Interviewer: The target is a Uma2 family endonuclease from Rubrobacter, and the binder is a small helical protein.
Target sequence: MLPAEVTKHRFTVEEYHKMGEAGVFGEDDRVELVDGEIVEMTPIGWRHVEAVDRIARLLWGWGEDRHRVSVQNPLVLHEYGEHQPDLMLFSEGFSRLSRLPEASDVLLVVEVADSSLSYDRAVKLPRYAAAGIPEVWIVDLTGSEGALELYAHPQAGRYLVSRRYGPGDPVVSVTVEGLSLPVDEVLP
Starting binder sequence: SRLERELKYAKKELKITEKEIKEYEKNKDKYSSYDYNWRLRYLYNDYPYLVRLLKKVKKELKEEKK

A model of the two together, with the target as the first chain:
């Protein structure tokens, strides 16, 4: 922790992109910009990859031509924040040809957490809420059975609704009409 | 089947991504170097992922039909 008389410099998304263009980050570096600070993401294993693949396939099948789905791509939340969520479901008709996605283009963010659960809950989730992301799922791969946490209705940096689903349950979206997935098919 | 639906939409997404890559490459001069590079990075992440996922789904569908 830095002394109170010292202020850390906060990088803007624009500055962060310039660093990437200049080659500061290697091809295998997994980084995000979190409130102006560059953060290295935890390594991912096979269970994380499999869960992401399963969810992507399910969302594509559900959304068909109405909704585009993105896997592990950047999302600009604000001037000082750019995360890389494991999945995003975009609003109907969104097109990347005009601009990079922003929080207002996203209906759902999914984070798959094996070693990152505490970080996703304490750090990323409040920032998604502050950016107005309507719903977030955190797929909890810790523990023996796995689970899915749903957070919805952001207000003042928090989600007013939270629910937990386990094997045998469907996850039922609170904010995306008609979206329900079997948790058994999500969990690896 | 569900696997057939998944294959259909993954193939469609791949075709859209290929078209988007070609369109961006043709229109390089319409974007700042910064904006163009980030759009291509986004699409070049998607393309190999979709290729890998398609192979996986095709293999699973083939095994299901045995």
């Amino acid at each position: 922790m830095l002394p109170a008389e010292v202020t850390k410099h906060r990088f803007t998304v624009e500055e962060y992109h310039k660093m990437g263009e200049a080659g500061v980050f290697g091809e295998d570096d997994r980084v995000e910009l979190v409130d102006g600070e560059i953060v290295e993401m935890t390594p991912i294993g096979w269970r994380h990859v499999e869960a992401v693949d399963r969810i992507a396939r399910l969302l594509w099948g559900w959304g068909e031509d109405r909704h585009r789905v993105s896997v592990q791509n950047p999302l600009v939340l604000h001037e000082y924040g750019e995360h890389q969520p494991d999945l995003m479901l975009f609003s109907e008709g969104f097109s990347r040809l005009s601009r990079l996605p922003e929080a207002s283009d996203v209906l759902l963010v999914v984070e798959v957490a094996d070693s990152s659960l505490s970080y996703d809950r304490a750090v990323k989730l409040p920032r998604y809420a502050a950016a107005g992301i309507p719903e977030v799922w955190i797929v909890d791969l810790t523990g023996s059975e796995g689970a899915l946490e749903l957070y919805a209705h952001p207000q003042a940096g928090r989600y007013l609704v939270s629910r937990r689903y386990g094997p045998g349950d469907p996850v039922v979206s609170v904010t995306v009409e008609g979206l329900s997935l079997p948790v058994d098919e999500v969990l690896p | 089947s569900r696997l057939e639906r998944e294959l259909k939409y993954a193939k469609k997404e791949l075709k859209i991504t290929e078209k988007e890559i070609k369109e961006y490459e043709k229109n390089k001069d319409k974007y700042s170097s910064y904006d163009y590079n980030w759009r291509l990075r986004y699409l070049y992440n998607d393309y190999p992922y979709l290729v890998r996922l398609l192979k996986k789904v095709k293999k699973e569908l083939k095994e299901e039909k045995k």
Everything said here about structure or binding, outcomes included, is a model's prediction and not a laboratory measurement.

Interviewer: The first step is Y42→A. Y42 sits in the binder's helix 2 and packs on the target's N73, P74, R96 and P101. Does this edit do anything to binding at all?

Designer: Yes, it weakens predicted binding, and by a large margin. A42 only grazes the target's N73 and R96. Alanine is probably too small to replace the broad contact surface of the tyrosine ring. The template stays as it was.

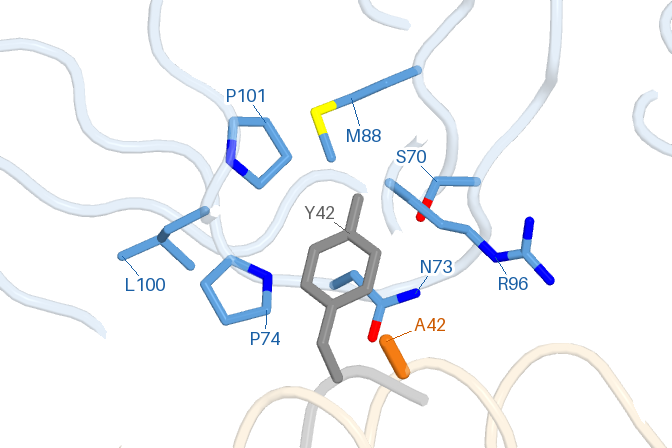
Y42→A in close-up, with the old side chain gray, the new one orange and target residues including N73, P74, R96 and P101 blue. Here and below, any dashes link polar atoms that lie close in one sampled model; the text follows the consensus of the predictions, so the two can differ.

Interviewer: Next is A10→I, in helix 1. A10 has no steady contact with the target. Does the variant retain less affinity than the template?

Designer: No, it is predicted to hold more, so I10 joins the template. The surprise is that I10 has no steady target contact in this model either, so the contacts don't explain the gain. A larger greasy side chain might help by packing within the binder, but that is a guess.

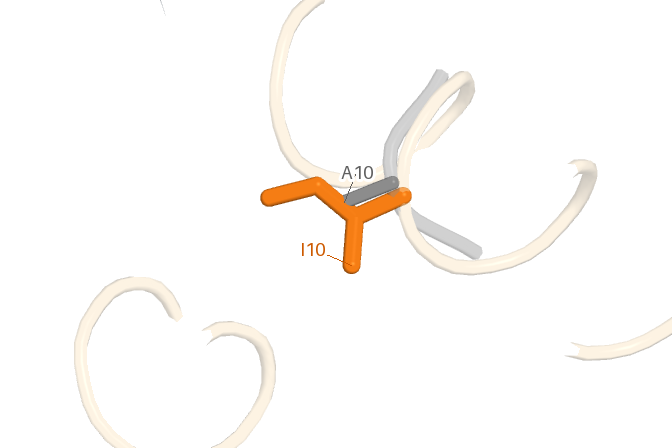
A10→I in close-up, with no target residue close enough to be drawn.

Interviewer: The next step is R5→Y. R5, near the start of helix 1, hydrogen-bonds to the backbone of the target's G61. Does the edit damage binding?

Designer: It doesn't; predicted binding is stable. Y5 packs on the target's G61 and hydrogen-bonds to E64. One modest polar contact seems to be traded for another of similar worth. The edit is not carried forward.

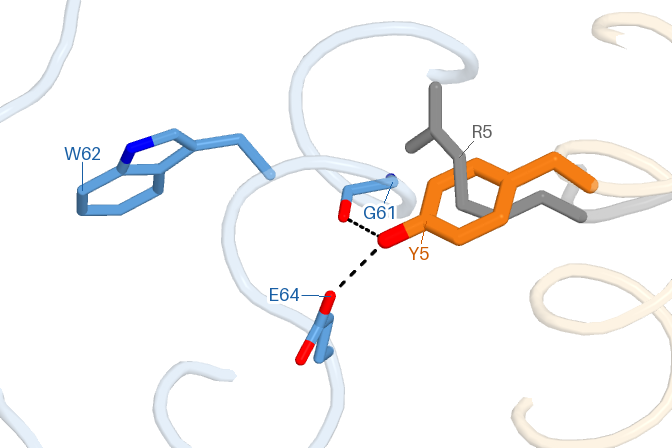
R5→Y in close-up, with the target's G61, W62 and E64.

Interviewer: Two edits come together now, R5→S + D46→W. R5 still reaches the backbone of G61. D46, in helix 2, hydrogen-bonds to the target's N73 and forms a salt bridge with its R96. Quick question: does the pair make the binder bind better?

Designer: No, the model expects it to bind much worse. S5 has no steady target contact. W46 packs on the target's W60, S70 and V71, but the salt bridge with R96 is gone. Losing that negative charge beside an arginine is a plausible cause, though the paired edits can't be separated here. The template is unchanged.

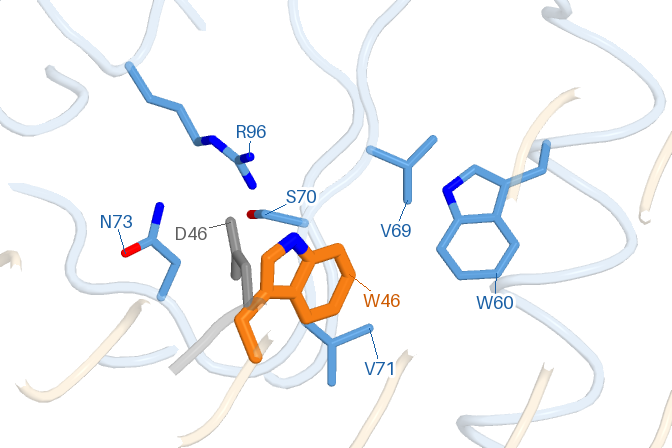
D46→W, from the paired step, in close-up with target residues including W60, S70, V71, N73 and R96.

Interviewer: On to E6→R in helix 1. E6 packs on the target's R57 and forms a salt bridge with it. Does reversing the charge do anything to binding?

Designer: Yes, it weakens it greatly, according to the prediction. R6 hydrogen-bonds to the backbone of the target's R57 and W60, but it also puts one positive charge near another, which probably repels. Elsewhere, the binder's E20 loses its salt bridges with the target's R68 and R96. The template keeps E6.

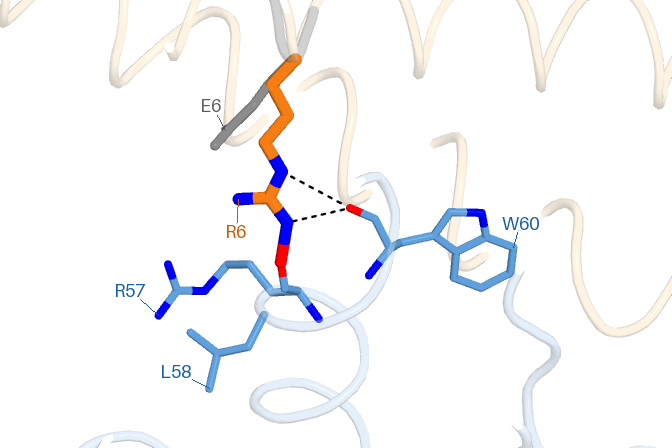
E6→R in close-up, with the target's R57, L58 and W60.

Interviewer: Another pair: W38→T + E60→D, both in helix 2. W38 packs on the target's H17, P74, E82, L100 and P101, while E60 forms a salt bridge with R57. Does this variant retain less affinity than the template?

Designer: No, it is predicted to retain about the same. T38 packs only on L100, while D60 keeps its salt bridge with R57. The binder's I10 now packs on the target's R57 and W60, which may offset what the tryptophan gave up. Neither edit enters the template.

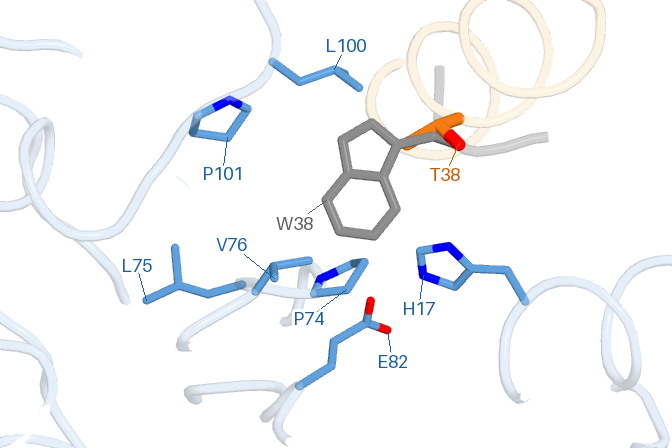
W38→T, from the paired step, in close-up with target residues including H17, P74, E82, L100 and P101.

Interviewer: Back to position 5, with R5→E. The arginine hydrogen-bonds to the backbone of G61. Does swapping its charge damage binding?

Designer: It doesn't; the prediction is level with the template. E5 makes no steady target contact, though the binder's Y9 now packs on G61. The arginine's single hydrogen bond probably contributes little. The template keeps R5.

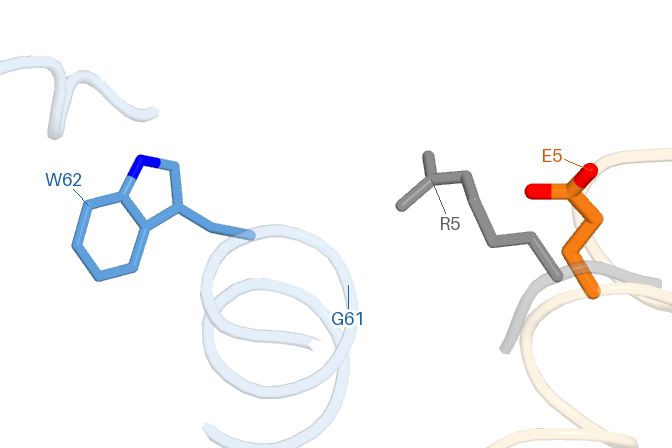
R5→E in close-up, with the target's G61 and W62.

Interviewer: Now E6→Q. E6 has its packing and salt bridge with the target's R57. Quick question: does the neutral version bind better?

Designer: No, predicted binding stays about the same. Q6 still packs on R57 and hydrogen-bonds to it. A polar side chain that can bond to the arginine seems to be enough here, even without a full charge. The edit isn't kept.

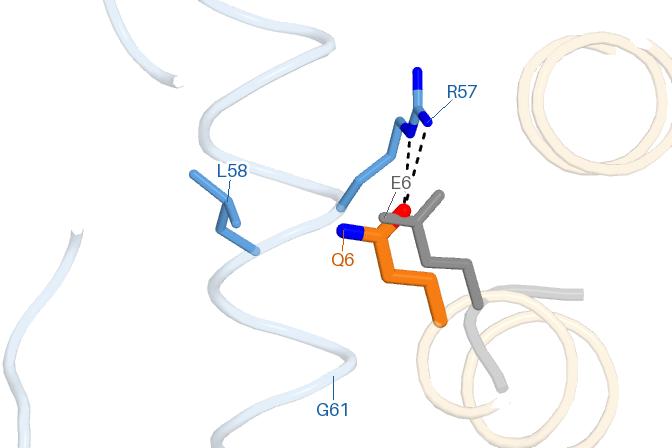
E6→Q in close-up, with the target's R57, L58 and G61.

Interviewer: Two helix 1 glutamates change next: E6→I + E20→I. E6 is paired with R57. E20 forms salt bridges with the target's R68 and R96 and packs on R96 and L97. Does this do anything to binding?

Designer: Yes, the model has it weakening binding. I6 still packs on R57 and I20 on L97, but both positions lose their salt bridges. Greasy side chains can't answer the arginines' charge, which probably costs affinity. The step doesn't show how much each edit contributes, and the template stays put.

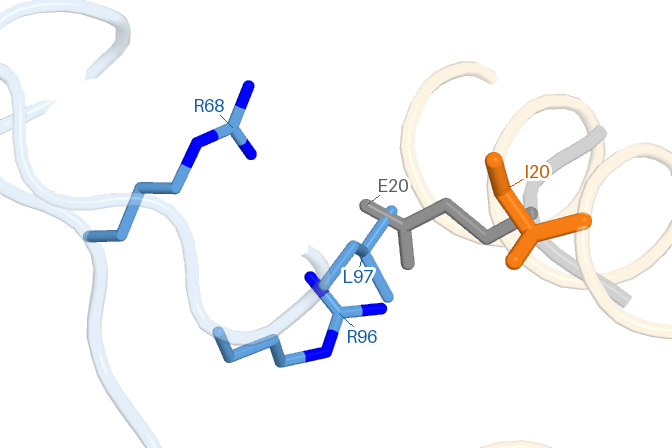
E20→I, from the paired step, in close-up with the target's R68, R96 and L97.

Interviewer: The next pair is E23→H + D46→E. E23, in helix 1, only grazes the target's L97. D46 has its hydrogen bond to N73 and salt bridge with R96. Does the variant retain less affinity than the template?

Designer: No, it is expected to hold more, and both edits join the template. H23 has no steady target contact. E46 keeps the salt bridge with R96 but gives up the bond to N73. Keeping the acid fits a site beside an arginine, but the contacts don't show where the gain comes from or which edit earns it.

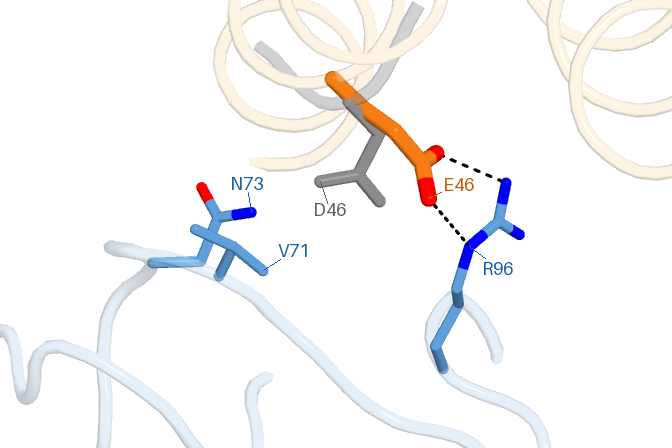
D46→E, from the paired step, in close-up with the target's V71, N73 and R96.

Interviewer: Now E13→D in helix 1. E13 forms a salt bridge with the target's R68. Does shortening the acid by one carbon damage binding?

Designer: It does; predicted binding suffers. D13 keeps the salt bridge and even packs on and hydrogen-bonds to the target's W60, so its own contacts don't explain the drop. Helix 2 does lose some contacts, including the hydrogen bond from the binder's S33 to the target's E21. E13 stays in the template.

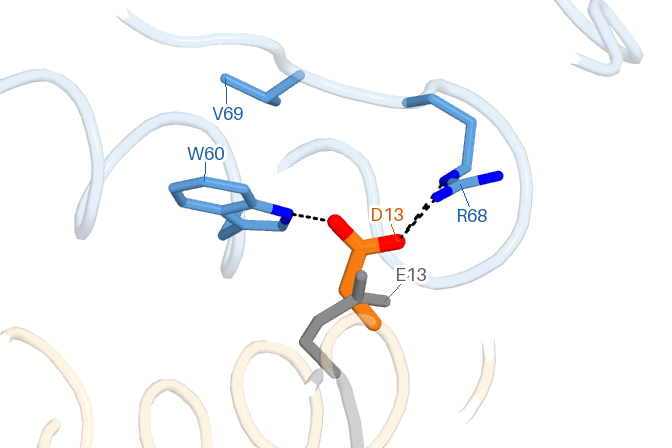
E13→D in close-up, with the target's W60, R68 and V69.

Interviewer: Next, L50→Y in helix 2. L50 packs on the target's W60. Quick question: does a tyrosine there bind better?

Designer: No, the prediction is about the same. Y50 also packs on W60. Leucine and tyrosine both offer a sizeable nonpolar surface to that ring, which may be why the swap is even. The template keeps L50.

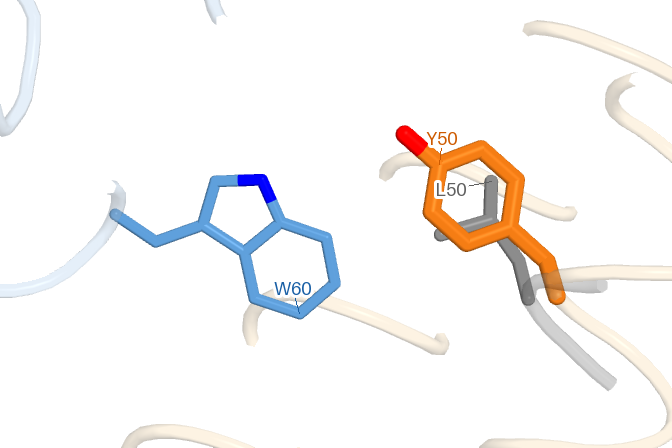
L50→Y in close-up, with the target's W60.

Interviewer: A few positions along is L53→M. L53 packs on the target's D53, R57 and W60. Does the edit do anything to binding?

Designer: Yes, it is predicted to strengthen it, so M53 enters the template. M53 packs on the same three residues, so the contact list doesn't account for the gain. Methionine is also nonpolar but more flexible, and may fit the surface a little better.

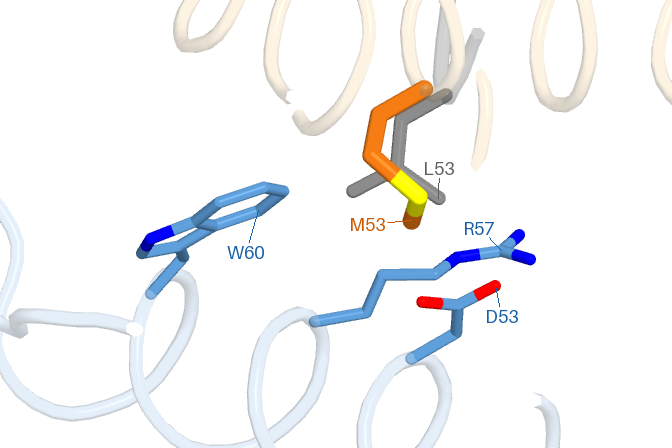
L53→M in close-up, with the target's D53, R57 and W60.

Interviewer: Back to position 38, this time W38→H. In the current template W38 packs on the target's L97, R99 and L100. Does the histidine variant retain less affinity?

Designer: Yes, far less, by the model's estimate. H38 packs on H17 and L100, and the binder's S33 loses its hydrogen bond to E21. A smaller, more polar ring probably suits this leucine-rich patch less well. Yet the earlier threonine pair came out even, on a different template, and the contacts don't resolve that difference. W38 stays.

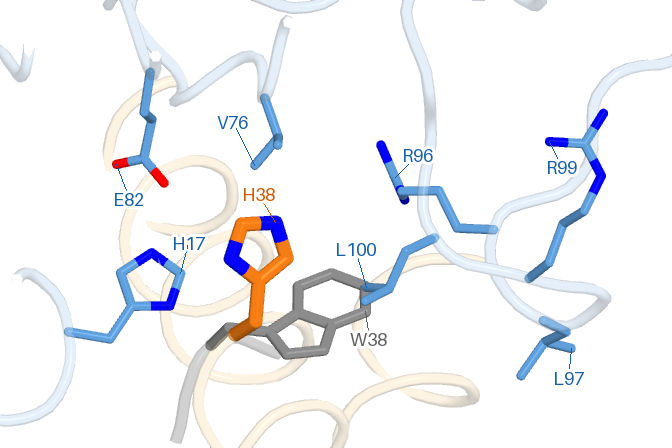
W38→H in close-up, with target residues including H17, L97, R99 and L100.

Interviewer: Two helix 2 leucines turn acidic: L43→D + L50→E. L43 packs on the target's L97, and L50 on W60. Does this damage binding?

Designer: It does; the predicted binding is worse. D43 gains a salt bridge with R96, but E50 hardly meets W60. Putting charge where nonpolar side chains met nonpolar surface is a likely cost, though the two edits can't be told apart. Neither is kept.

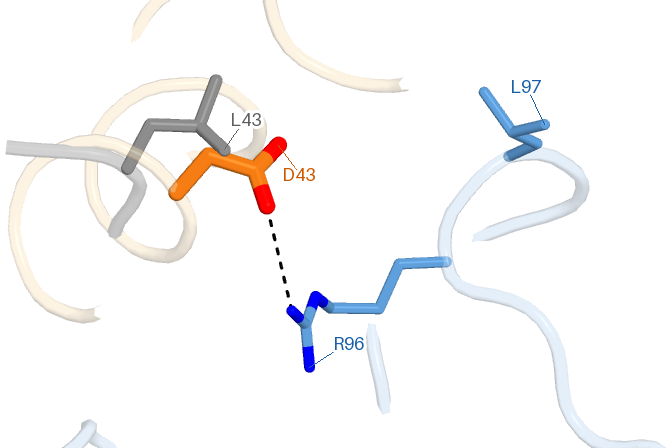
L43→D, from the paired step, in close-up with the target's R96 and L97.

Interviewer: Now E46→D, which restores the starting residue at that position while H23 stays. E46 forms a salt bridge with R96. Quick question: does going back improve binding?

Designer: No, it is predicted to bind worse. D46 keeps the salt bridge with R96 and regains the hydrogen bond to N73, yet the binder's W38, R39 and Y42 all stop packing on the target's L97. The longer acid may simply let helix 2 sit better. The template keeps E46.

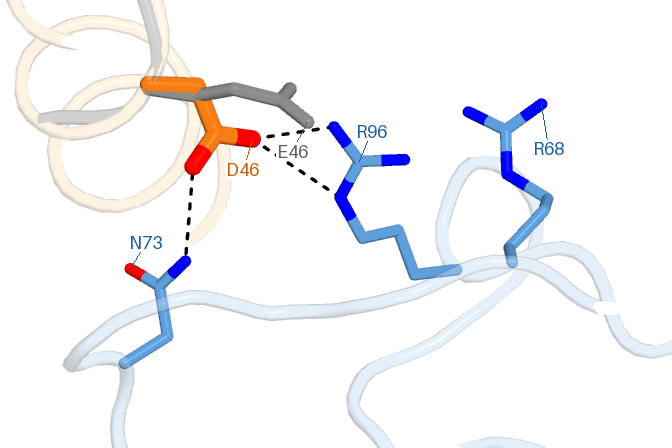
E46→D in close-up, with the target's R68, N73 and R96.

Interviewer: In helix 1, Y9→A. Y9 packs on the target's W60 and E64. Does the edit do anything to binding?

Designer: Yes, it weakens it heavily in the prediction. A9 still touches W60 but no longer reaches E64. Alanine probably leaves too little surface against the tryptophan. Y9 stays in the template.

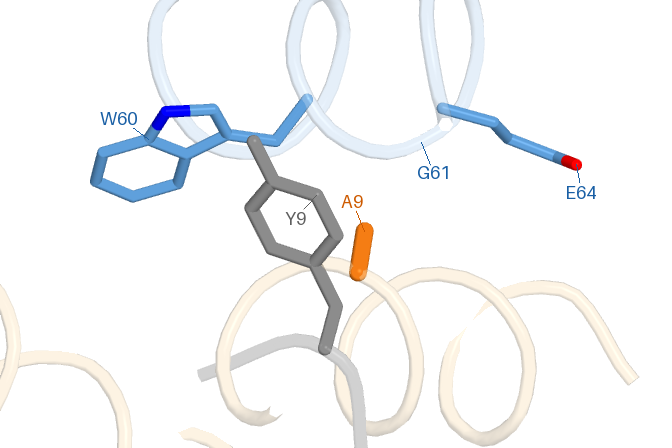
Y9→A in close-up, with the target's W60, G61 and E64.

Interviewer: Next is E13→Y + E60→Q. E13 forms a salt bridge with the target's R68, though it also lies near the like-charged D65. E60 forms a salt bridge with R57. Does this variant retain less affinity than the template?

Designer: Yes, much less, the model says. Y13 packs on W60 and R68 and hydrogen-bonds to the backbone of E64, while Q60 hydrogen-bonds to R57. Two negative charges facing arginines are gone, a likely cost, but the pair hides each edit's share. The template is unchanged.

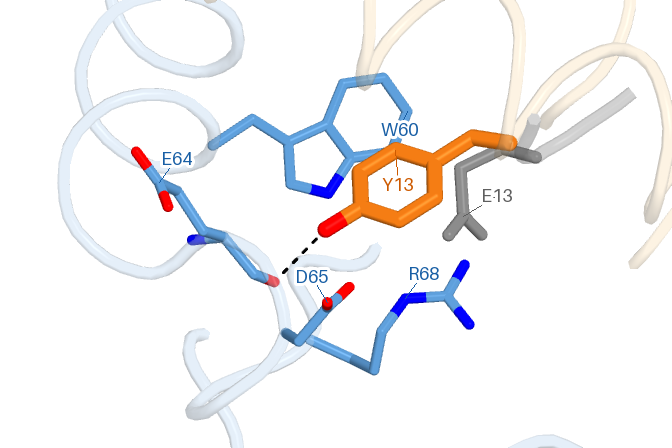
E13→Y, from the paired step, in close-up with the target's W60, E64, D65 and R68.

Interviewer: Where does that leave the template?

Designer: It is the best design overall, carrying A10→I, E23→H, D46→E and L53→M, and it is predicted to bind far better than the start.
Best binder sequence: SRLERELKYIKKELKITEKEIKHYEKNKDKYSSYDYNWRLRYLYNEYPYLVRMLKKVKKELKEEKK

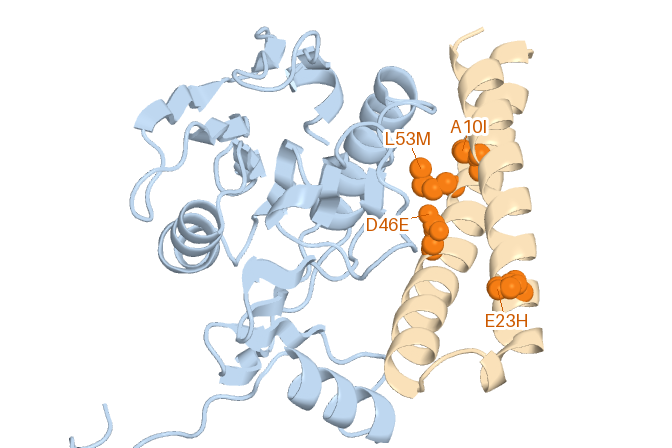
The whole complex, with the target pale blue, the binder pale orange and the side chains that differ from the start shown as orange spheres.

Interviewer: So what does this target want from a binder?

Designer: The predictions favor two kinds of side chain. Around the target's W60 and L97 they favor nonpolar bulk. Y9 and Y42 should stay large, since alanine is costly at either. Position 50 accepts leucine or tyrosine, and position 53 prefers methionine to leucine. Acids at 43 and 50 together do harm.

Facing the arginines R57, R68 and R96, they favor acids. Position 46 does better with glutamate than aspartate, at least alongside H23, and so does position 13. Position 6 accepts glutamate or glutamine, but arginine should be avoided. E20 and E60 also face arginines, but they were changed only in pairs, so their own weight is unclear.

Position 5 is forgiving: tyrosine and glutamate both do as well as arginine. Position 38 is less settled. Tryptophan is the safer choice and histidine looks poor, yet threonine passed in a pair. And A10→I is a reminder that a helpful edit need not show a new contact with the target.